Designing an antibody Fv against a HypC/HybG/HupF family chaperone

The target was a HypC/HybG/HupF family hydrogenase formation chaperone from Bacillota.

Target sequence: MCVAVPGKVIEVNPADNTCIVEVFGVTRRINTIMVGEVELGEYLIAHTGFAIEKLDLEEAMIRLKLWEEILSYADPGQVS

Starting heavy chain (HC) and light chain (LC) variable domains, each numbered sequentially: VH: QVQLQESGPGLVAPSQSLSITCTVSGFSLTEYGVNWVRQPPGKGLEWLGMISQFGSTFYNSALKSRLSISKDNSKSQVFLKMNSLHTDDTARYYCARREGGAFDYWGQGTTLTVSS VL: DIVLTQSPASLSASVGETVTITCRASGNVLNAVAWYQQKQGKSPQLLVYYASRLADGVPSRFSGSGSGTQYSLKINSLQPEDFGSYYCQHGLGLVSTFGGGTKLEIK

Computed backbone of the complex, before any changes:
Amino acid sequence: MCVAVPGKVIEVNPADNTCIVEVFGVTRRINTIMVGEVELGEYLIAHTGFAIEKLDLEEAMIRLKLWEEILSYADPGQVS
Amino acid sequence: QVQLQESGPGLVAPSQSLSITCTVSGFSLTEYGVNWVRQPPGKGLEWLGMISQFGSTFYNSALKSRLSISKDNSKSQVFLKMNSLHTDDTARYYCARREGGAFDYWGQGTTLTVSS
Amino acid sequence: DIVLTQSPASLSASVGETVTITCRASGNVLNAVAWYQQKQGKSPQLLVYYASRLADGVPSRFSGSGSGTQYSLKINSLQPEDFGSYYCQHGLGLVSTFGGGTKLEIK
């Protein structure tokens, strides 16, 4: 399965062409120059520290749900 | 405005089951996960588990055999069930909204006493 | 499971002093650390998230720092309303644990 994990924008730094994204409790600084300005709550796909794609909300939710299912299989006692 | 409110039975006998309801407002359960946390009298906070916006559940590994978390998105309710109660389960039980890894809004909590 | 070890377990300090509470994780939590204040008889309240970001409305005398397995909460110039209990918490992934707490009392 080759599905990148969407990151939710939680901070925007337009002067630096960067933002901060959150993925499952972890934050990362991402360069936004390739996708342009981003907004709080927007979802991005990043590679090598650069945002390469903006996702609409529905697409981001589908990918996040898939990754949650993957994570739940890592601990069978938590599968519901 | 974001609010969470717990409601539960107050007093339960040992070996029985606990059911607590968290009613939320000001946000959708399809947008945020909800955590359950308890605090025995005079003691610290203990994470019990969470249900994600997508309905996936994750549990404290020491308690997972006795816990079940579920929700009803249309009623804005999250449910905690705990089986085989002991007197050690006496505590204040909270629900809290999960934002990323942190718990940004908490209910007032509801007290459960497990006593014969 | 990641265990959070908080120290000290209790602390006495005077108004105007600066205090530091520490939280050591048994594994790298990747800055997925939050700090909470709990006053007697009240629900916990978020102070700091992502190790160092102040929650809205939290006075700037509070600060969080750290990385990897070592995290700290610093309270500069203690005020009377700062006495109570403090907890660290990790939120790495979709699970969580709390530290054992620190009770901060007036000297």

Every structure and outcome described here was predicted by computation, and no binding was measured.

The first design carried LC Gly91Leu and was more likely to bind than the start, by the model. In this CDR-L3 position, glycine and leucine alike only grazed target loop residues Phe24 and Gly25, so the contacts did not explain the gain. Leucine may have steadied CDR-L3 or filled space beside the interface. The replacement was kept, and this design became the running best.

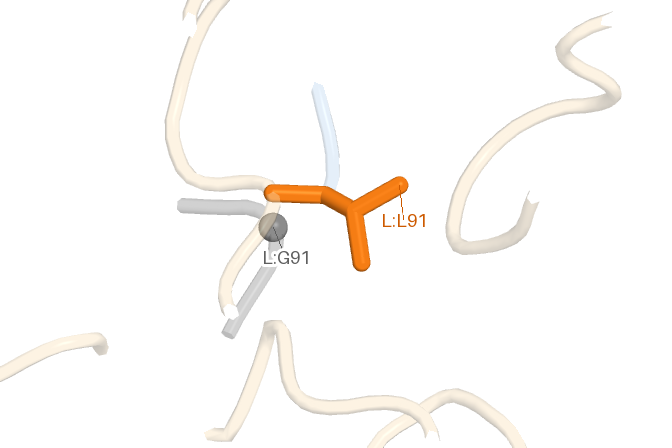
LC Gly91Leu is shown with the old side chain in gray and the new one in orange; target residues are blue in close-ups, but none is near enough to be drawn here. Each close-up shows one of several predicted models, with close polar atoms joined by dashes; some don't hold up in repeat predictions, and the text doesn't count them.

HC Gln53Met, in CDR-H2, left the predicted likelihood of binding about the same. Glutamine had only brushed Met61 on the target helix, whereas methionine settled against it. The added nonpolar contact brought no evident benefit, and glutamine was retained.

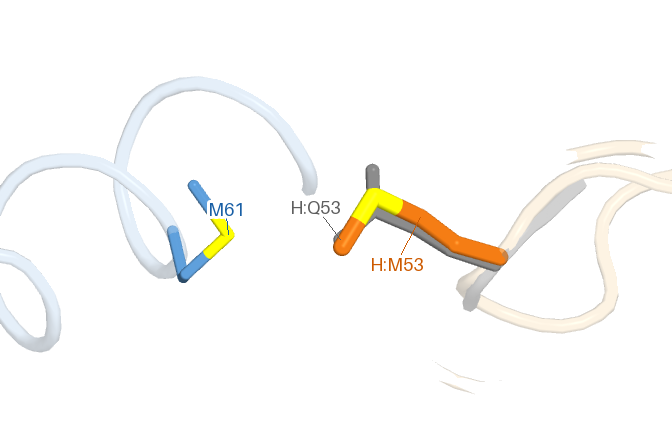
HC Gln53Met is shown with target Met61.

With LC Arg53Lys, in CDR-L2, the model found binding about as likely as for the running best. Arginine had formed a salt bridge with target Glu11, while the shorter lysine kept the positive charge but scarcely reached that residue. The salt bridge therefore seemed dispensable, although arginine stayed in place.

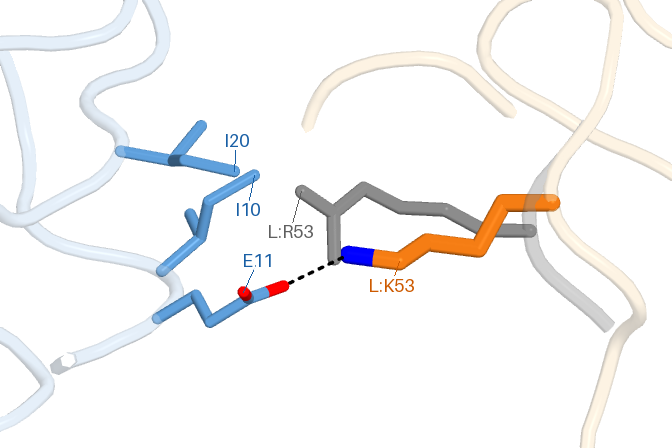
LC Arg53Lys is shown with target Ile10, Glu11 and Ile20.

LC Leu91Glu made the design far less likely to bind, by the model. Leucine had lain at the edge of target Phe24 and Gly25, but with glutamate the complex could not be placed reliably. A negative charge was plausibly unwelcome near the nonpolar ring of Phe24 and the target's acidic Glu22. Leucine was kept.

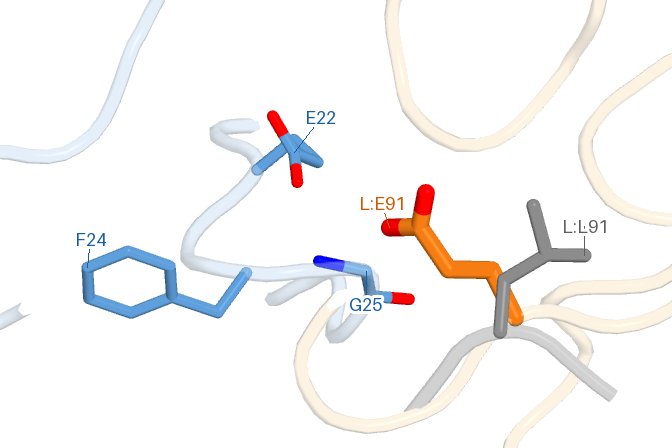
LC Leu91Glu is shown with target Glu22, Phe24 and Gly25.

The design with HC Arg98Gln, in CDR-H3, was predicted to be much less likely to bind than the running best. Arginine had made only glancing contact with target Phe24 and Gly25, and glutamine made no consistent contact. So small a difference did not account for the loss. Arginine, which was retained, may have supported the loop's shape or supplied a useful positive charge.

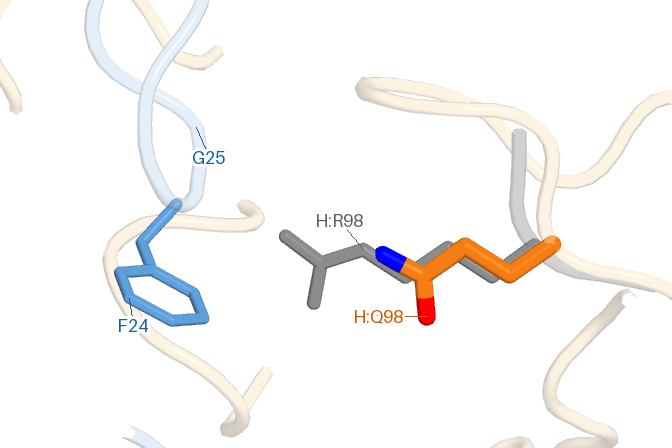
HC Arg98Gln is shown with target Phe24 and Gly25.

LC Leu94Ile, in CDR-L3, sharply lowered the modelled likelihood of binding. Leucine had rested against target Phe24 and Glu68, spanning loop and helix. With isoleucine the antibody docked differently, and the residue lay against target Leu66, Glu69 and Ile70, with a backbone hydrogen bond to Glu69. Isoleucine branches closer to the backbone than leucine, a shape that perhaps did not fit the original site. The replacement was dropped.

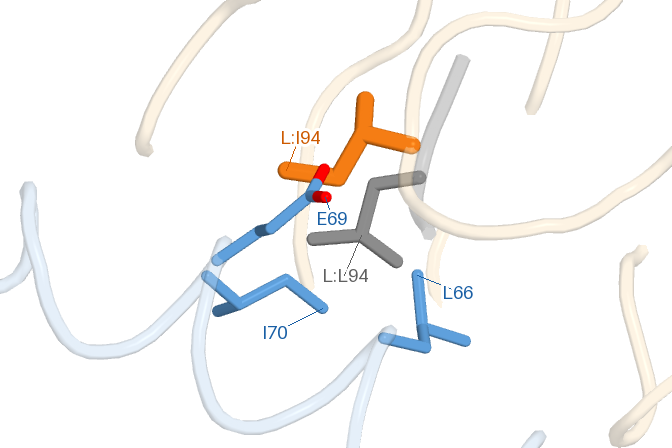
LC Leu94Ile is shown with target Leu66, Glu69 and Ile70, with the old binder laid onto the new pose.

After HC Ser52Ile, in CDR-H2, binding was far less likely by the model. The serine had formed a hydrogen bond to target Glu68, whereas the isoleucine design had no dependable docking arrangement. A bulky, branched side chain probably crowded the glutamate. The running best was unchanged.

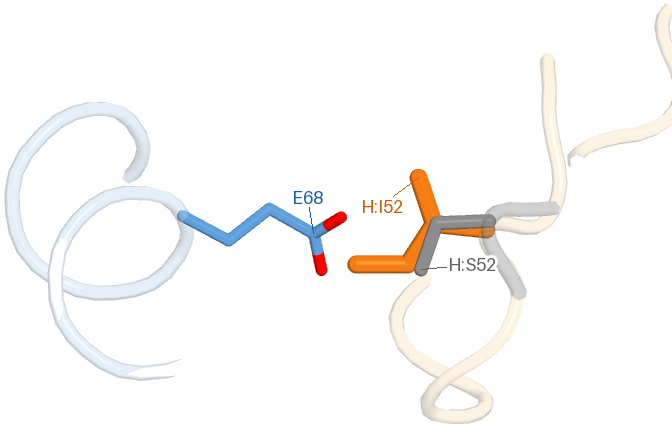
HC Ser52Ile is shown with target Glu68, with the variant laid onto the earlier design's pose.

HC Phe58Glu, also in CDR-H2, gave a design that the model judged much less likely to bind. Phenylalanine had leaned on Ser72 of the target helix, and with glutamate the prediction yielded no trustworthy complex. The replacement removed a broad packing surface and may have put a repulsive charge near target Glu68. Phenylalanine stayed.

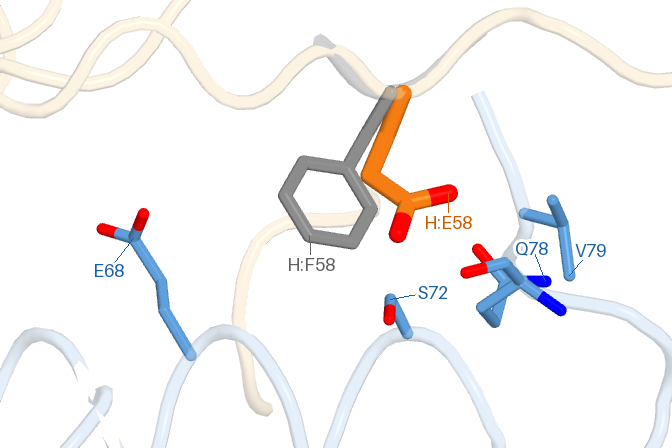
HC Phe58Glu is shown with target Glu68, Ser72, Gln78 and Val79, with the variant laid onto the earlier design's pose.

HC Ser52Gly made the design more likely to bind, by the model. Glycine gave up the serine's hydrogen bond and hardly contacted target Glu68, and LC Leu94 also lost its packing against that residue. In exchange, the backbone of HC Gln53, Phe54 and Gly55 gained hydrogen bonds to Glu68. Together with the isoleucine result, this suggested that room mattered most here: removing the side chain apparently let the loop close around the carboxylate. This design, which also carried LC Gly91Leu, became the running best.

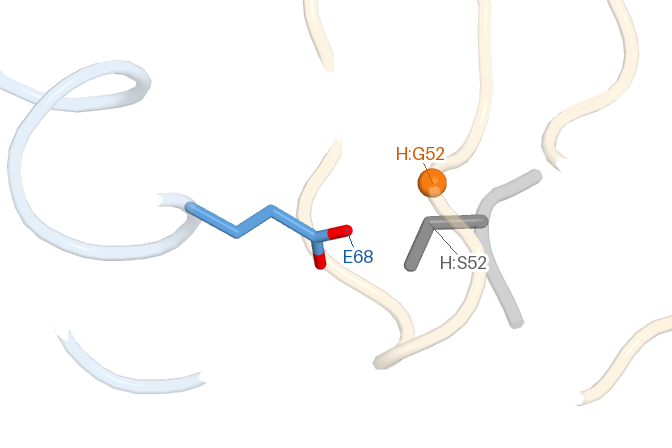
HC Ser52Gly is shown with target Glu68.

With HC Phe54Val, the predicted likelihood of binding fell steeply. This CDR-H2 phenylalanine had covered Met61, Leu64, Lys65 and Glu68 along the target helix, with a backbone hydrogen bond to Glu68. The valine design could not be positioned with confidence, probably because its short side chain could not span that surface. Phenylalanine was retained.

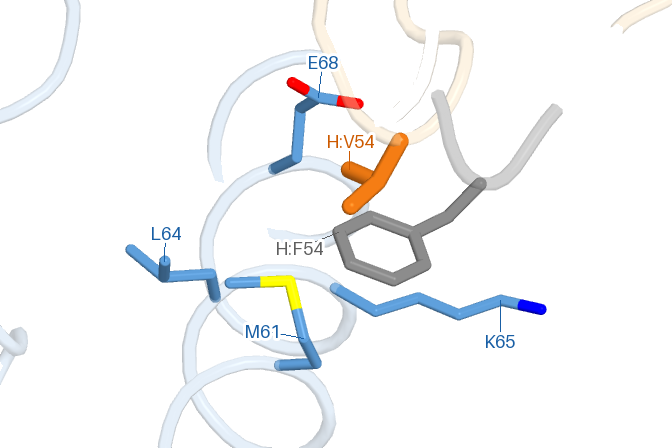
HC Phe54Val is shown with target Met61, Leu64, Lys65 and Glu68.

LC Leu30Thr, in CDR-L1, made binding neither clearly more nor less likely, by the model. Both residues sat against target Val26, so the smaller, partly polar threonine seemed sufficient for this contact. The running best kept leucine.

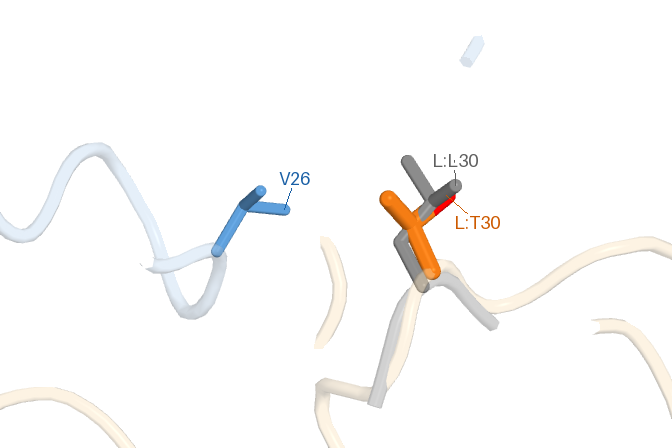
LC Leu30Thr is shown with target Val26.

The design carrying LC Tyr50Leu, in CDR-L2, was less likely to bind, by the model. Tyrosine had lain across target strand residues Ile10, Glu22 and Thr27. Leucine still met Glu22 and Thr27 but lost Ile10, and LC Leu30 no longer rested on target Val26. The shorter side chain apparently covered the strands less fully, and it was not kept.

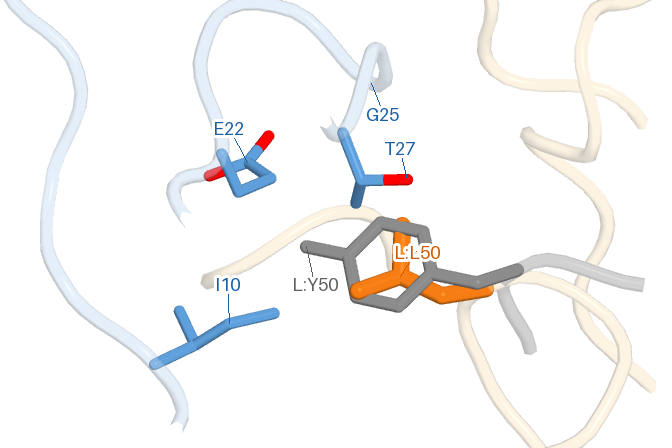
LC Tyr50Leu is shown with target Ile10, Glu22, Gly25 and Thr27.

LC Tyr50Phe left the design far less likely to bind in the prediction. Where tyrosine had contacted target Ile10, Glu22 and Thr27, phenylalanine gave no reliable complex. The two differ only by a hydroxyl group, which suggested that this group mattered. Yet leucine also lacked it and cost less, a difference the contacts did not explain. Tyrosine remained.

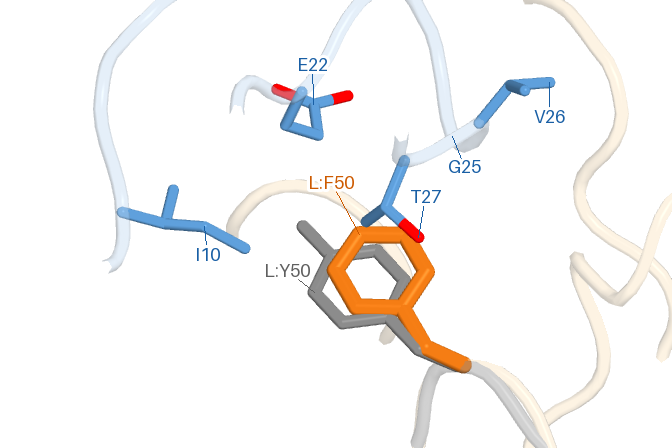
LC Tyr50Phe is shown with target Ile10, Glu22, Gly25, Val26 and Thr27, with the variant laid onto the earlier design's pose.

For HC Phe54Leu, the model found binding much less likely. Phenylalanine's packing along target Met61, Leu64, Lys65 and Glu68, and its backbone hydrogen bond, gave way to an uncertain placement of the antibody. Since both leucine and valine fared poorly, nonpolar character alone seemed insufficient, and the large, flat ring probably suited this helix face. The replacement was discarded.

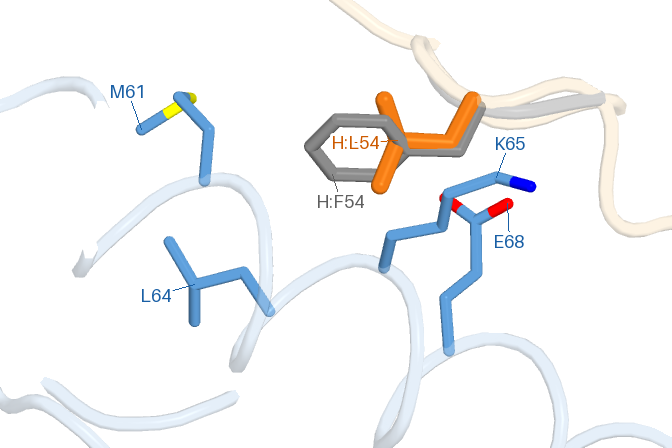
HC Phe54Leu is shown with target Met61, Leu64, Lys65 and Glu68.

HC Gly100Pro, in CDR-H3, greatly reduced the modelled likelihood of binding. Glycine had skimmed target Glu22 and Gly25, whereas proline pressed against Glu22, so lost packing did not explain the result. Proline's ring may have prevented a backbone conformation that the loop needed. Glycine was kept.

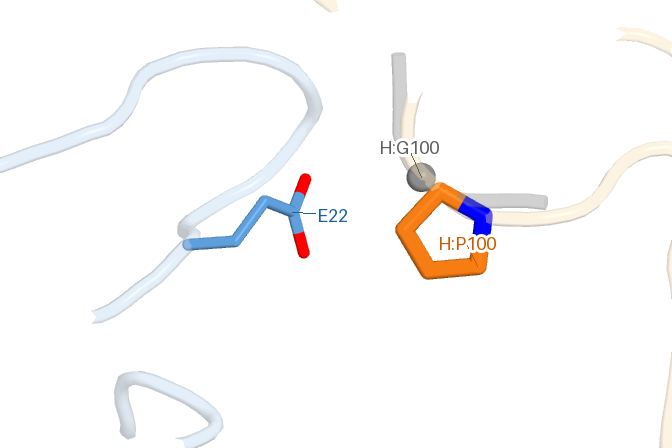
HC Gly100Pro is shown with target Glu22.

The best design overall was LC Gly91Leu/HC Ser52Gly. By the model it was far more likely to bind than the start, and its interface was predicted with confidence.

Final sequences: VH: QVQLQESGPGLVAPSQSLSITCTVSGFSLTEYGVNWVRQPPGKGLEWLGMIGQFGSTFYNSALKSRLSISKDNSKSQVFLKMNSLHTDDTARYYCARREGGAFDYWGQGTTLTVSS VL: DIVLTQSPASLSASVGETVTITCRASGNVLNAVAWYQQKQGKSPQLLVYYASRLADGVPSRFSGSGSGTQYSLKINSLQPEDFGSYYCQHLLGLVSTFGGGTKLEIK

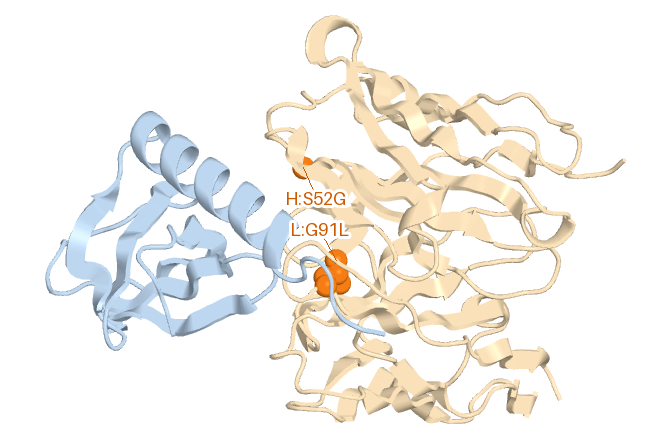
The whole final complex is shown with the target in pale blue, the binder in pale orange and the changes LC Gly91Leu/HC Ser52Gly as orange spheres.

The predictions favored a binder that held both the target's helix and its neighbouring loop and strands. On the helix, CDR-H2 surrounded target Glu68 with backbone hydrogen bonds from HC Gln53 through Ser56, helped by glycine at HC 52. Aromatic rings flanked this site, with HC Phe54 over target Met61, Leu64 and Lys65, and HC Phe58 over target Leu71 and Ser72. At the loop, LC Gly93 bonded to the backbone of target Phe24, and the model preferred leucine at LC 91 and 94, arginine at HC 98 and glycine at HC 100. On the strands it preferred tyrosine at LC 50.

HC 53, LC 30 and LC 53 each tolerated the one alternative tried. The changes to avoid, by these predictions, were glutamate at LC 91 or HC 58, bulk at HC 52, smaller aliphatic side chains at HC 54, glutamine at HC 98, proline at HC 100, and even seemingly conservative replacements of LC Leu94 or Tyr50.